A nanobody against a colicin D immunity domain

A phenylalanine on one of the target's helices marked the middle of the site, with hydrophobic side chains on one side and a run of acidic ones on the other. The target was a colicin D immunity protein domain-containing protein from Nocardiaceae, possibly just one domain of it. All structures and binding effects here were predicted, and none was measured.

Target sequence: MTKHQISVEAMLSQYRELIEAFVQEEISADDFETNFIRIFTNDKSQMPGSEFIILENLFFDVGDYVSDPVLRDSPEDLSGEQLRERAAVTYSKLFGLE

Starting nanobody: QVQLQESGGGLVQAGGSLRLSCAASGSKVWMYIMGWYRQAPGKQRELLASIRPVGFTDYADSVKDRFTISRDNAKNTVYLQINSLKPEDTAVYYCNSIRRRDGELTYDYWGQGTQVTVSS

Predicted structure:
């Protein structure tokens, strides 16, 4: 493995369990939001590249998530289930199908 | 929804400085890419600077030595410090909030703009 690949794997390892748990319905969208924001905004191992962009896109999806259905008033607002679908796509892109 | 309001413009002498502010409404606006643009009369709107949620910044070459973008997430506010102003910097300055997915814009929001006028 190259030094770049080792660094990317170290960055990604911080997210794998959290994203997997959310995709598998083991945690709520609110819990995912809280934990993903905390990890992403405190992550000192972030590096430019396609993997970072994939994580950042999920961060934008978390930004669009609105927990209360009554407060969803815009076409970009996501439900918890829509956020989970986005997280599943992210998981596949970053960690693959096995 | 995102609403953006610019302030801090005005009349200033050449060589002077201003700090433009962009106040955003909404609890999660800090999670988007924020940018500053300007448009002078008869010209196209041009991108000056942008800032990502994690603090990475980009600048147009024409302004990189004089302009600084920053953000205060606690205040949901983005700033543009504009130094060493020249008459050619006279324009309406706009902030925007954008989301990009793999180089594709999905949504963007614009403020109403603030006028900066630089006298010689």
């Amino acid at each position: 493995m190259t030094k770049h690949q080792i660094s990317v794997e170290a960055m990604l390892s911080q997210y794998r369990e959290l994203i997997e748990a959310f995709v598998q319905e083991e945690i709520s969208a609110d819990d995912f939001e809280t934990n993903f924001i905390r990890i992403f905004t405190n992550d000192k191992s972030q590096m430019p590249g396609s993997e970072f962009i994939i994580l950042e896109n999920l961060f934008f999806d978390v930004g669009d998530y609105v927990s209360d259905p009554v407060l969803r008033d815009s076409p970009e607002d996501l439900s918890g289930e829509q956020l989970r679908e986005r997280a599943a796509v992210t998981y596949s892109k970053l960690f693959g199908l096995e | 929804q995102v609403q953006l309001q610019e302030s801090g413009g005005g009349l200033v002498q050449a060589g002077g400085s201003l700090r433009l502010s962009c106040a955003a409404s909404g609890s999660k606006v800090w999670m988007y890419i924020m940018g500053w643009y300007r448009q002078a009369p008869g010209k196209q709107r041009e991108l000056l600077a942008s800032i990502r949620p994690v603090g990475f910044t980009d600048y147009a070459d024409s302004v990189k030595d004089r302009f600084t973008i920053s953000r205060d997430n606690a205040k949901n506010t983005v700033y543009l410090q504009i130094n060493s102003l020249k008459p050619e910097d006279t324009a309406v300055y706009y902030c925007n909030s954008i989301r990009r997915r793999d180089g594709e814009l999905t949504y963007d929001y614009w403020g109403q703009g603030t006028q900066v006028t630089v006298s010689s």

Numbering ran sequentially along each chain, not by an antibody scheme. The binder's CDR1 and CDR2 covered that phenylalanine, the target's Phe59, and its neighbours, while CDR3 faced the target's Asp61, Asp64 and Glu76. Each design was made from, and compared with, the best so far, called the template.

The first design was Tyr32Leu + Arg99Leu. Tyr32 in CDR1 had hydrogen-bonded to the target's Asp64, while Arg99 in CDR3 had formed a salt bridge with it and rested on the target's Phe60. The takeaway was that predicted binding deteriorated. No reliable pose emerged. Leucines cannot satisfy a carboxylate, a plausible cost, though the two edits could not be separated.

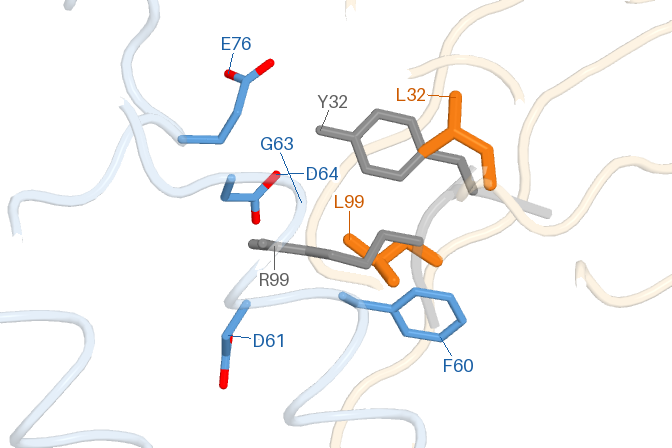
Tyr32Leu + Arg99Leu near the target's Phe60 and Asp64, with old side chains gray, new ones orange and target residues blue. Throughout, dashed lines are the polar contacts of just the one model drawn; the text follows the consensus of the predictions, so the two can differ.

In Phe56Val + Arg101Tyr, Phe56 in CDR2 had lain against the target's Phe52, and Arg101 in CDR3 had paired with the target's Asp61, close to the like charge of its Arg86. With these edits applied, contact with the target was expected to weaken sharply. The binder could not be placed with confidence. Losing either the aromatic contact or the charge pair might have been responsible.

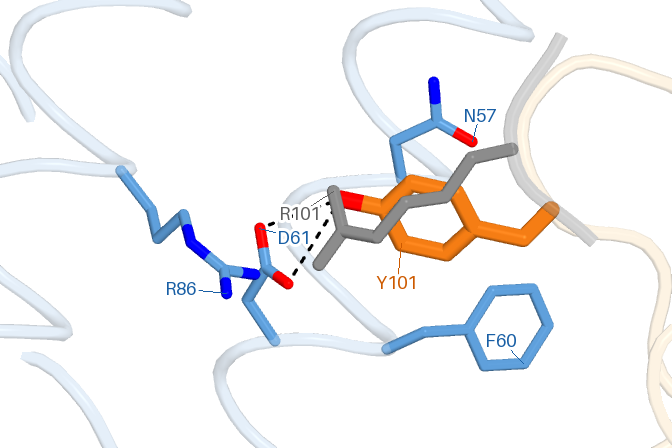
Arg101Tyr with the target's Asn57, Phe60, Asp61 and Arg86.

Lys28Thr + Asp102Thr touched CDR1 and CDR3. Lys28 had formed a salt bridge with the target's Glu33, hydrogen-bonded to the backbone of its Val62 and Tyr65, and lain over its Gly63. Asp102 had only grazed the target's Asn57 and Lys93. The predicted complex was looser than the template's. Its pose was uncertain. Threonine probably could not span the lysine's partners, but Asp102Thr may also have mattered.

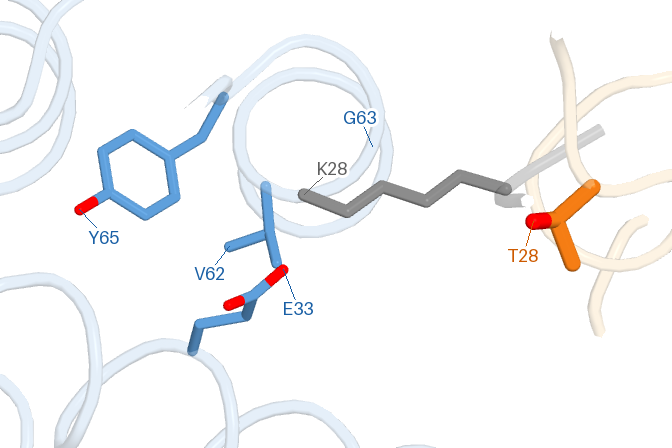
Lys28Thr laid onto the earlier pose, with the target's Glu33, Val62, Gly63 and Tyr65.

Met31Leu changed a CDR1 residue nestled among the target's Ile37, Phe59, Val62 and Gly63. The modelled result was poorer binding. Leucine kept only Phe59, and the binder's Trp30 and Pro53 also lost contacts. This hollow seemed to suit a slender, flexible chain better than a branched one.

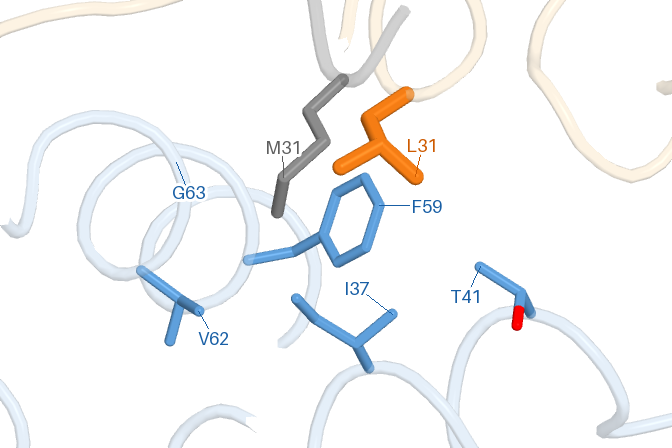
Met31Leu with the target's Ile37, Phe59, Val62 and Gly63.

Pro53Phe + Val54His altered adjacent CDR2 residues. Pro53 had sat against the target's Phe59 and Phe60, and Val54 against its Phe40 and Phe52. With both applied, contact was predicted to weaken. The new phenylalanine reached the target's Phe40, Thr41 and Phe59, but the histidine found no stable partner, and the binder's Phe56 left the target's Phe52. The bulkier pair may have unseated the loop.

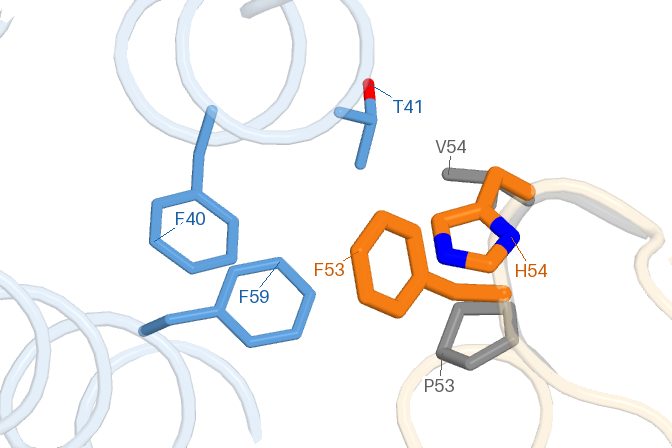
Pro53Phe + Val54His, with the old binder laid onto the new pose, near the target's Phe40, Thr41 and Phe59.

Arg101Ser + Tyr107Phe replaced the arginine paired with the target's Asp61 and a CDR3 tyrosine lying against the target's Glu76. The modelled complex was about as tight as the template's, which was retained. Serine merely brushed the target's Asn57 and Phe60, and phenylalanine made no lasting contact. Relief from repulsion by the target's Arg86 may have offset the lost salt bridge.

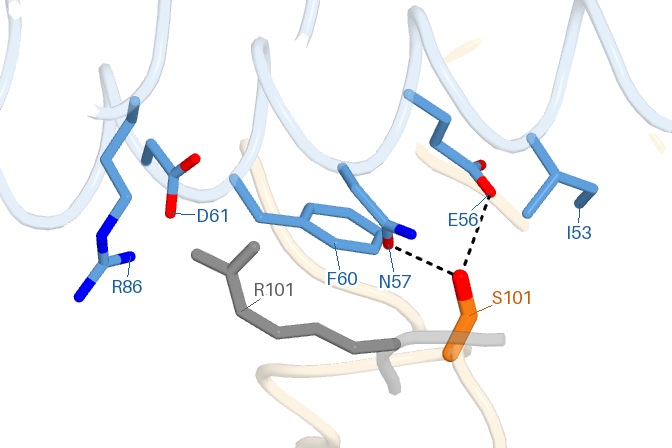
Arg101Ser with the target's Asn57, Phe60, Asp61 and Arg86.

Lys28Gly removed the side chain that had linked the target's Glu33 to its backbone at Val62 and Tyr65. The upshot was a decline in predicted binding. No dependable pose was found. As a lone edit, it suggested that the lysine helped anchor CDR1, although glycine could also have loosened the loop.

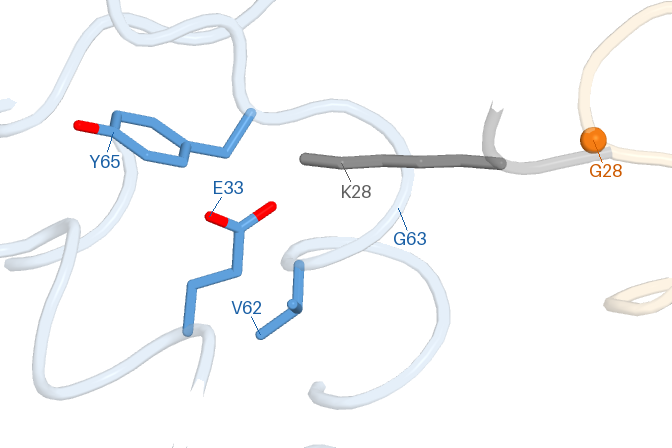
Lys28Gly with the target's Glu33, Val62, Gly63 and Tyr65.

Tyr107Lys replaced the ring resting on the target's Glu76. Once it was applied, contact was expected to strengthen, and this design became the template. Lysine stayed against Glu76 and hydrogen-bonded to the target's Ser74. The binder's Arg101 gained a hydrogen bond to the Glu76 backbone, and its Asp102 a salt bridge with the target's Arg86. A flexible cation probably suited this acidic loop and let CDR3 settle differently.

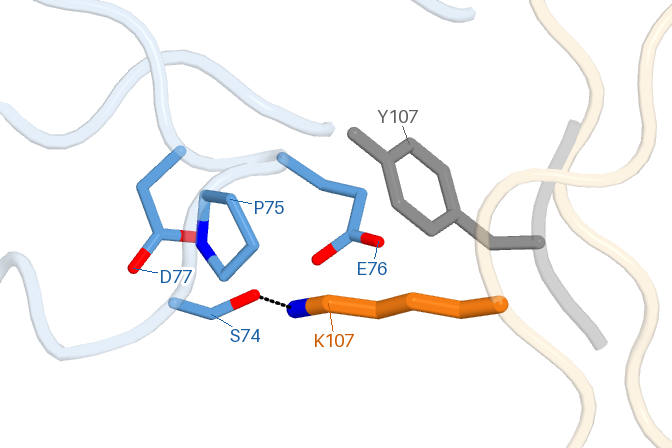
Tyr107Lys with the target's Ser74, Pro75, Glu76 and Asp77.

Arg99Lys changed a residue that by then only skimmed the target's Asp64. The complex bearing it was predicted to be looser. Lysine formed a salt bridge with Asp64, but the binder's Arg101 lost its links to the target's Asp64 and Glu76, and Asp102 lost the target's Arg86. One local gain apparently came at the expense of the wider CDR3 network.

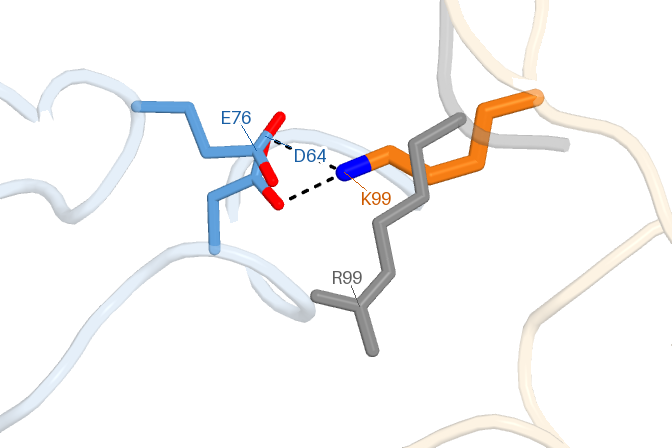
Arg99Lys with the target's Asp64 and Glu76.

Tyr32Val removed a ring that had lain on the target's Gly63, hydrogen-bonding to that backbone and to its Asp64. Here predicted binding deteriorated greatly. Valine scarcely reached the target's Phe60, and the binder's Lys28 lost its hold on the target's Glu33, Val62 and Gly63. The tyrosine may have supported the seating of CDR1 as a whole.

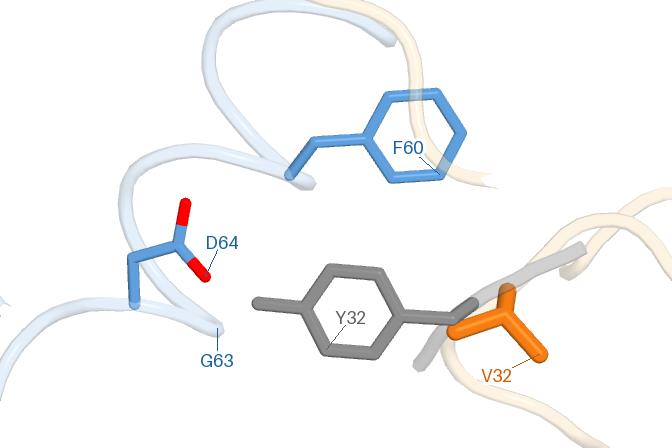
Tyr32Val with the target's Phe60, Gly63 and Asp64.

Met31Arg returned to the methionine enclosed by the target's Ile37, Phe59, Val62 and Gly63. With arginine there, contact was expected to weaken markedly. Only Phe59 and Gly63 remained as partners, and the binder's Lys28 lost its salt bridge and backbone hydrogen bonds. A bulky charged group probably fitted badly in this nonpolar hollow, especially beside another cation.

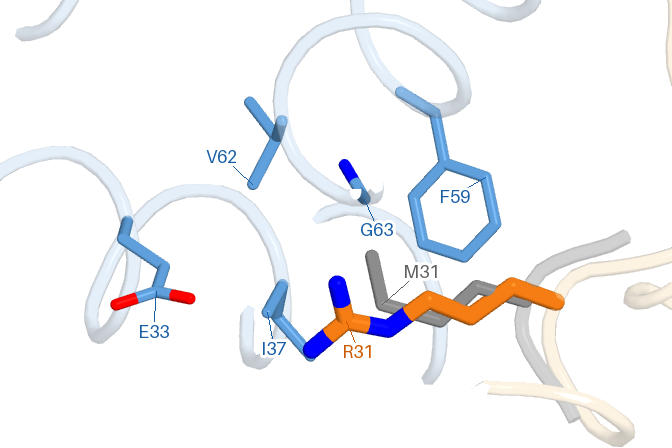
Met31Arg with the target's Glu33, Ile37, Phe59, Val62 and Gly63.

Lys28Asn put an amide in place of the amine bound to the target's Glu33 and nearby backbone. The computed complex was looser than the template's. Asparagine offered just a hydrogen bond to the backbone of the target's Gly63, and the binder's Asp102 parted from the target's Arg86. Polarity without reach or charge seemed insufficient.

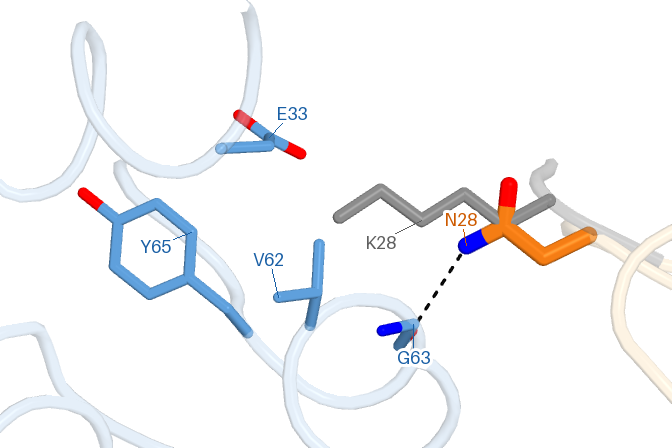
Lys28Asn with the target's Glu33, Val62, Gly63 and Tyr65.

Tyr32Phe + Arg99Lys removed the hydroxyl of the tyrosine bonded to the target's Gly63 and Asp64, and replaced the arginine at the edge of Asp64. The takeaway was weaker predicted binding. Phenylalanine hardly met the target. Lysine engaged the target's Phe60 and Asp64, but the binder's Arg101 and Asp102 lost the same links as with Arg99Lys alone. That edit had already been unfavourable, so the hydroxyl's value remained unclear.

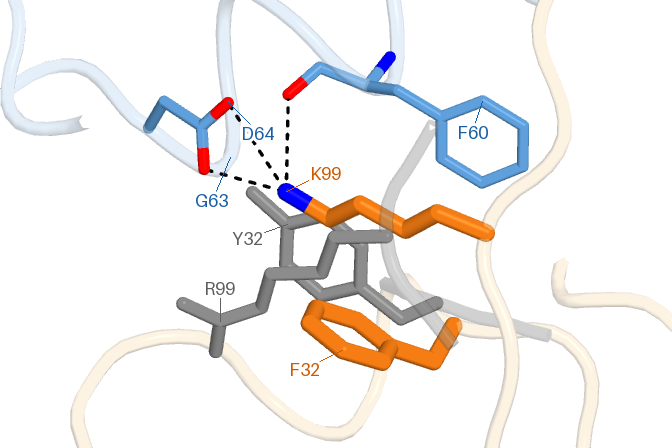
Tyr32Phe + Arg99Lys with the target's Phe60, Gly63 and Asp64.

In Ile98Glu + Arg99Lys, Ile98 in CDR3 had made no steady contact with the target, and Arg99 had skimmed the target's Asp64. With this pair applied, contact was predicted to strengthen, and both edits joined Lys107 in the template. Lysine formed salt bridges with the target's Asp64 and Glu76, while the links from the binder's Arg101 and Asp102 survived. Comparison with Arg99Lys alone showed that Glu98 made the difference alongside the lysine. It had no stable target contact, so it perhaps acted by organising the cation-rich loop.

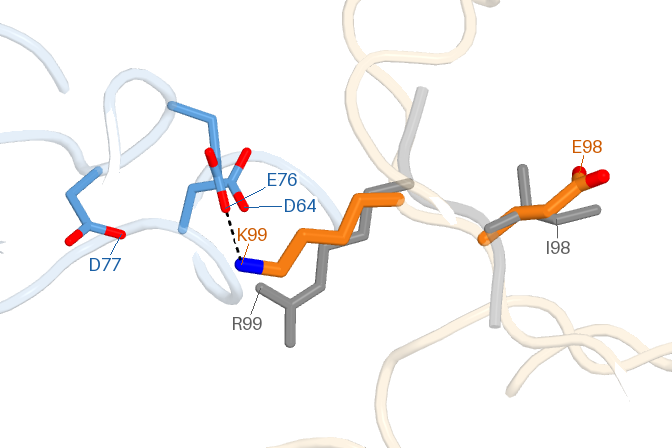
Ile98Glu + Arg99Lys with the target's Asp64, Glu76 and Asp77.

Lys28Arg + Gly103Tyr changed the lysine bound to the target's Glu33 and backbone, and a CDR3 glycine just touching the target's Asn57. The resulting complex was modelled as looser. Arginine kept Glu33, Val62 and Gly63 but missed the Tyr65 backbone. Tyrosine found no partner, and the binder's Lys99 lost the target's Glu76. Either a poorer fit at position 28 or a stiffer CDR3 could have been the cause.

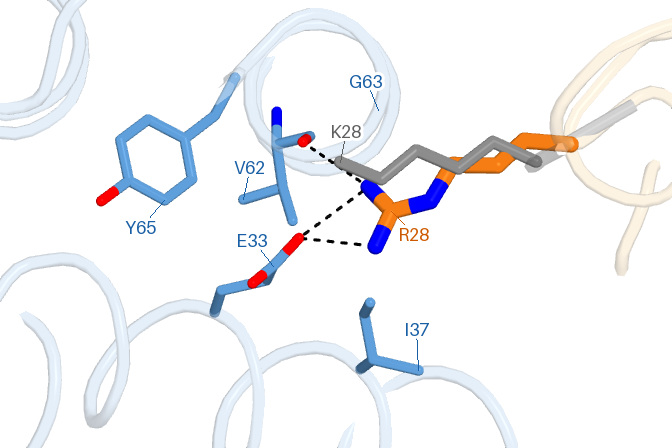
Lys28Arg with the target's Glu33, Val62, Gly63 and Tyr65.

Asp102His replaced the carboxylate paired with the target's Arg86. The outcome was a steep fall in predicted binding. Histidine still lay against Arg86 but formed no salt bridge, and a new contact between the binder's Arg100 and the target's Phe60 did not compensate. The negative charge was probably what mattered.

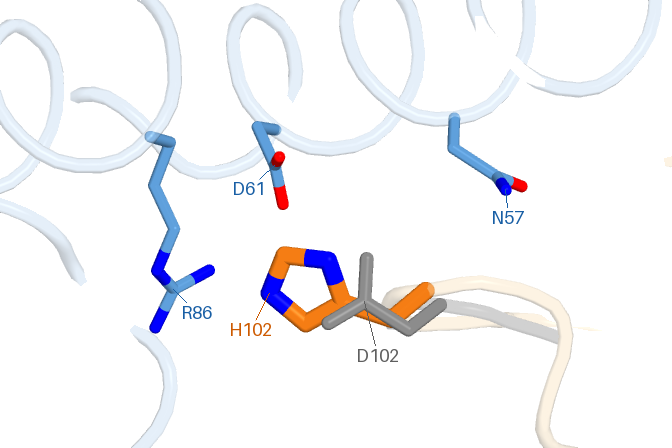
Asp102His with the target's Asn57, Asp61 and Arg86.

Arg52Lys + Arg101Lys kept both charges. Arg52 in CDR2 had paired with the target's Glu56. Arg101 had bridged the target's Asp61 and Asp64, bonded to its Glu76 backbone, and lain against its Leu78 and Arg86. With the lysines in place, contact was expected to weaken greatly. No trustworthy pose resulted. Arginine's broad, flat group can hold several partners at once, which may have mattered at either position.

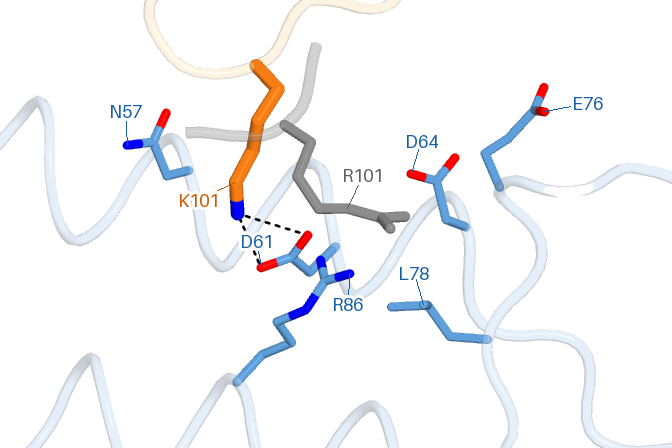
Arg101Lys with the target's Asn57, Asp61, Asp64, Glu76, Leu78 and Arg86.

Phe56Gly removed a ring that by then touched the target's Gln46, Met47, Pro48 and Phe52. The predicted complex was far looser than the template's. Glycine made no lasting contact, the pose shifted, and the binder's Trp30, Arg52 and Pro53 all lost contacts. The ring had probably pinned this end of the interface.

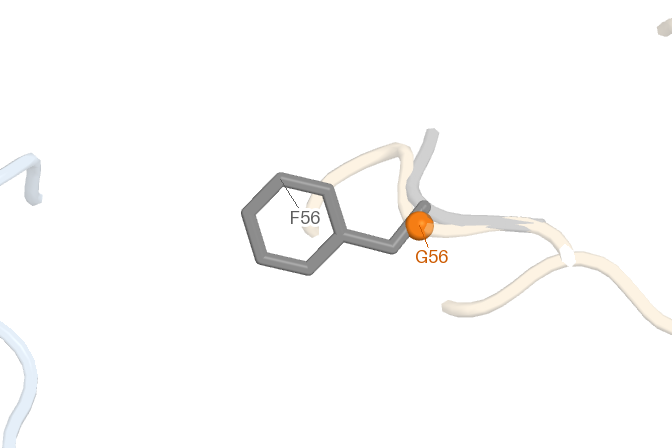
Phe56Gly, with the old binder laid onto the new pose and no target residue close enough to be drawn.

Asp102Thr, this time alone, changed the salt-bridge partner of the target's Arg86. In the model, binding deteriorated badly. Threonine hydrogen-bonded to the target's Asn57 instead, and the binder's Lys107 gained a salt bridge with the target's Glu76. As with histidine, other contacts apparently could not replace an acid facing Arg86.

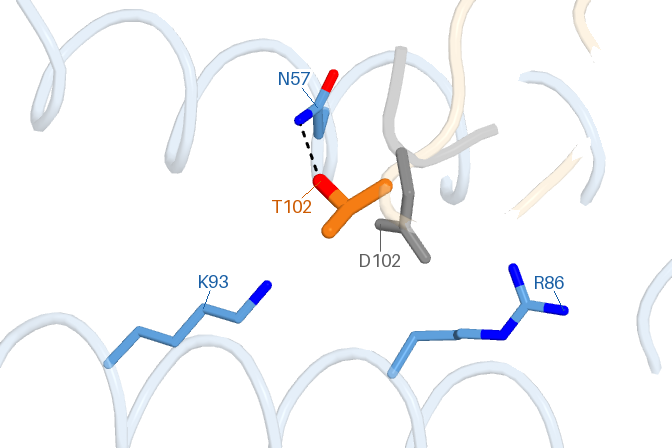
Asp102Thr with the target's Asn57, Arg86 and Lys93.

The best design overall carried Ile98Glu + Arg99Lys + Tyr107Lys. It was predicted to bind far better than the starting nanobody, though its modelled interface was only moderately certain.

Final nanobody: QVQLQESGGGLVQAGGSLRLSCAASGSKVWMYIMGWYRQAPGKQRELLASIRPVGFTDYADSVKDRFTISRDNAKNTVYLQINSLKPEDTAVYYCNSEKRRDGELTKDYWGQGTQVTVSS

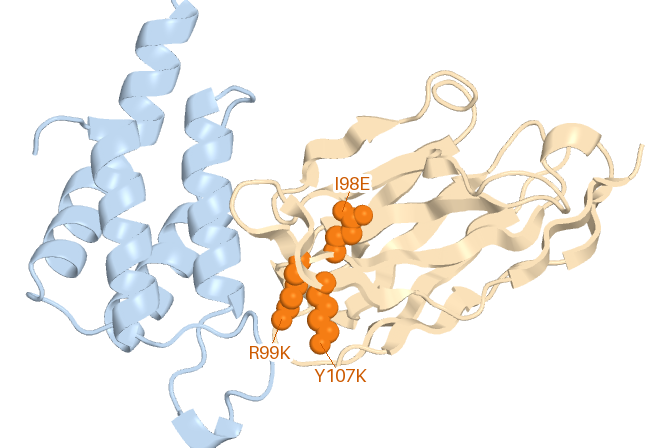
The whole final complex, with the target pale blue, the binder pale orange and side chains that differ from the start as orange spheres.

The predictions favoured a close nonpolar fit over the target's Ile37, Phe40, Phe52, Phe59 and Phe60. The binder supplied it through Trp30, a slender Met31, Ile33, a compact Pro53 and Val54, and the ring of Phe56. Branching or charge at 31, a bulkier pair at 53 and 54, and removal of the ring at 56 were all disfavoured. Tyr32 was also worth keeping, although it was not among the final contacts.

Around that core, the predictions favoured complementary charges: Lys28 for the target's Glu33 and nearby backbone, Arg52 for its Glu56, Lys99 for its Asp64 and Glu76, Arg101 for its Asp61 and Asp64, and Asp102 for its Arg86. The arginines were never edited singly, and serine at 101 was tolerated in an early paired design, so their individual worth was less certain. Lysine was preferred to tyrosine at 107, despite lacking a steady contact in the final model, and lysine at 99 helped only alongside Glu98. The main things to avoid were a short neutral residue at 28, loss of the acid at 102, and the assumption that lysine and arginine were interchangeable.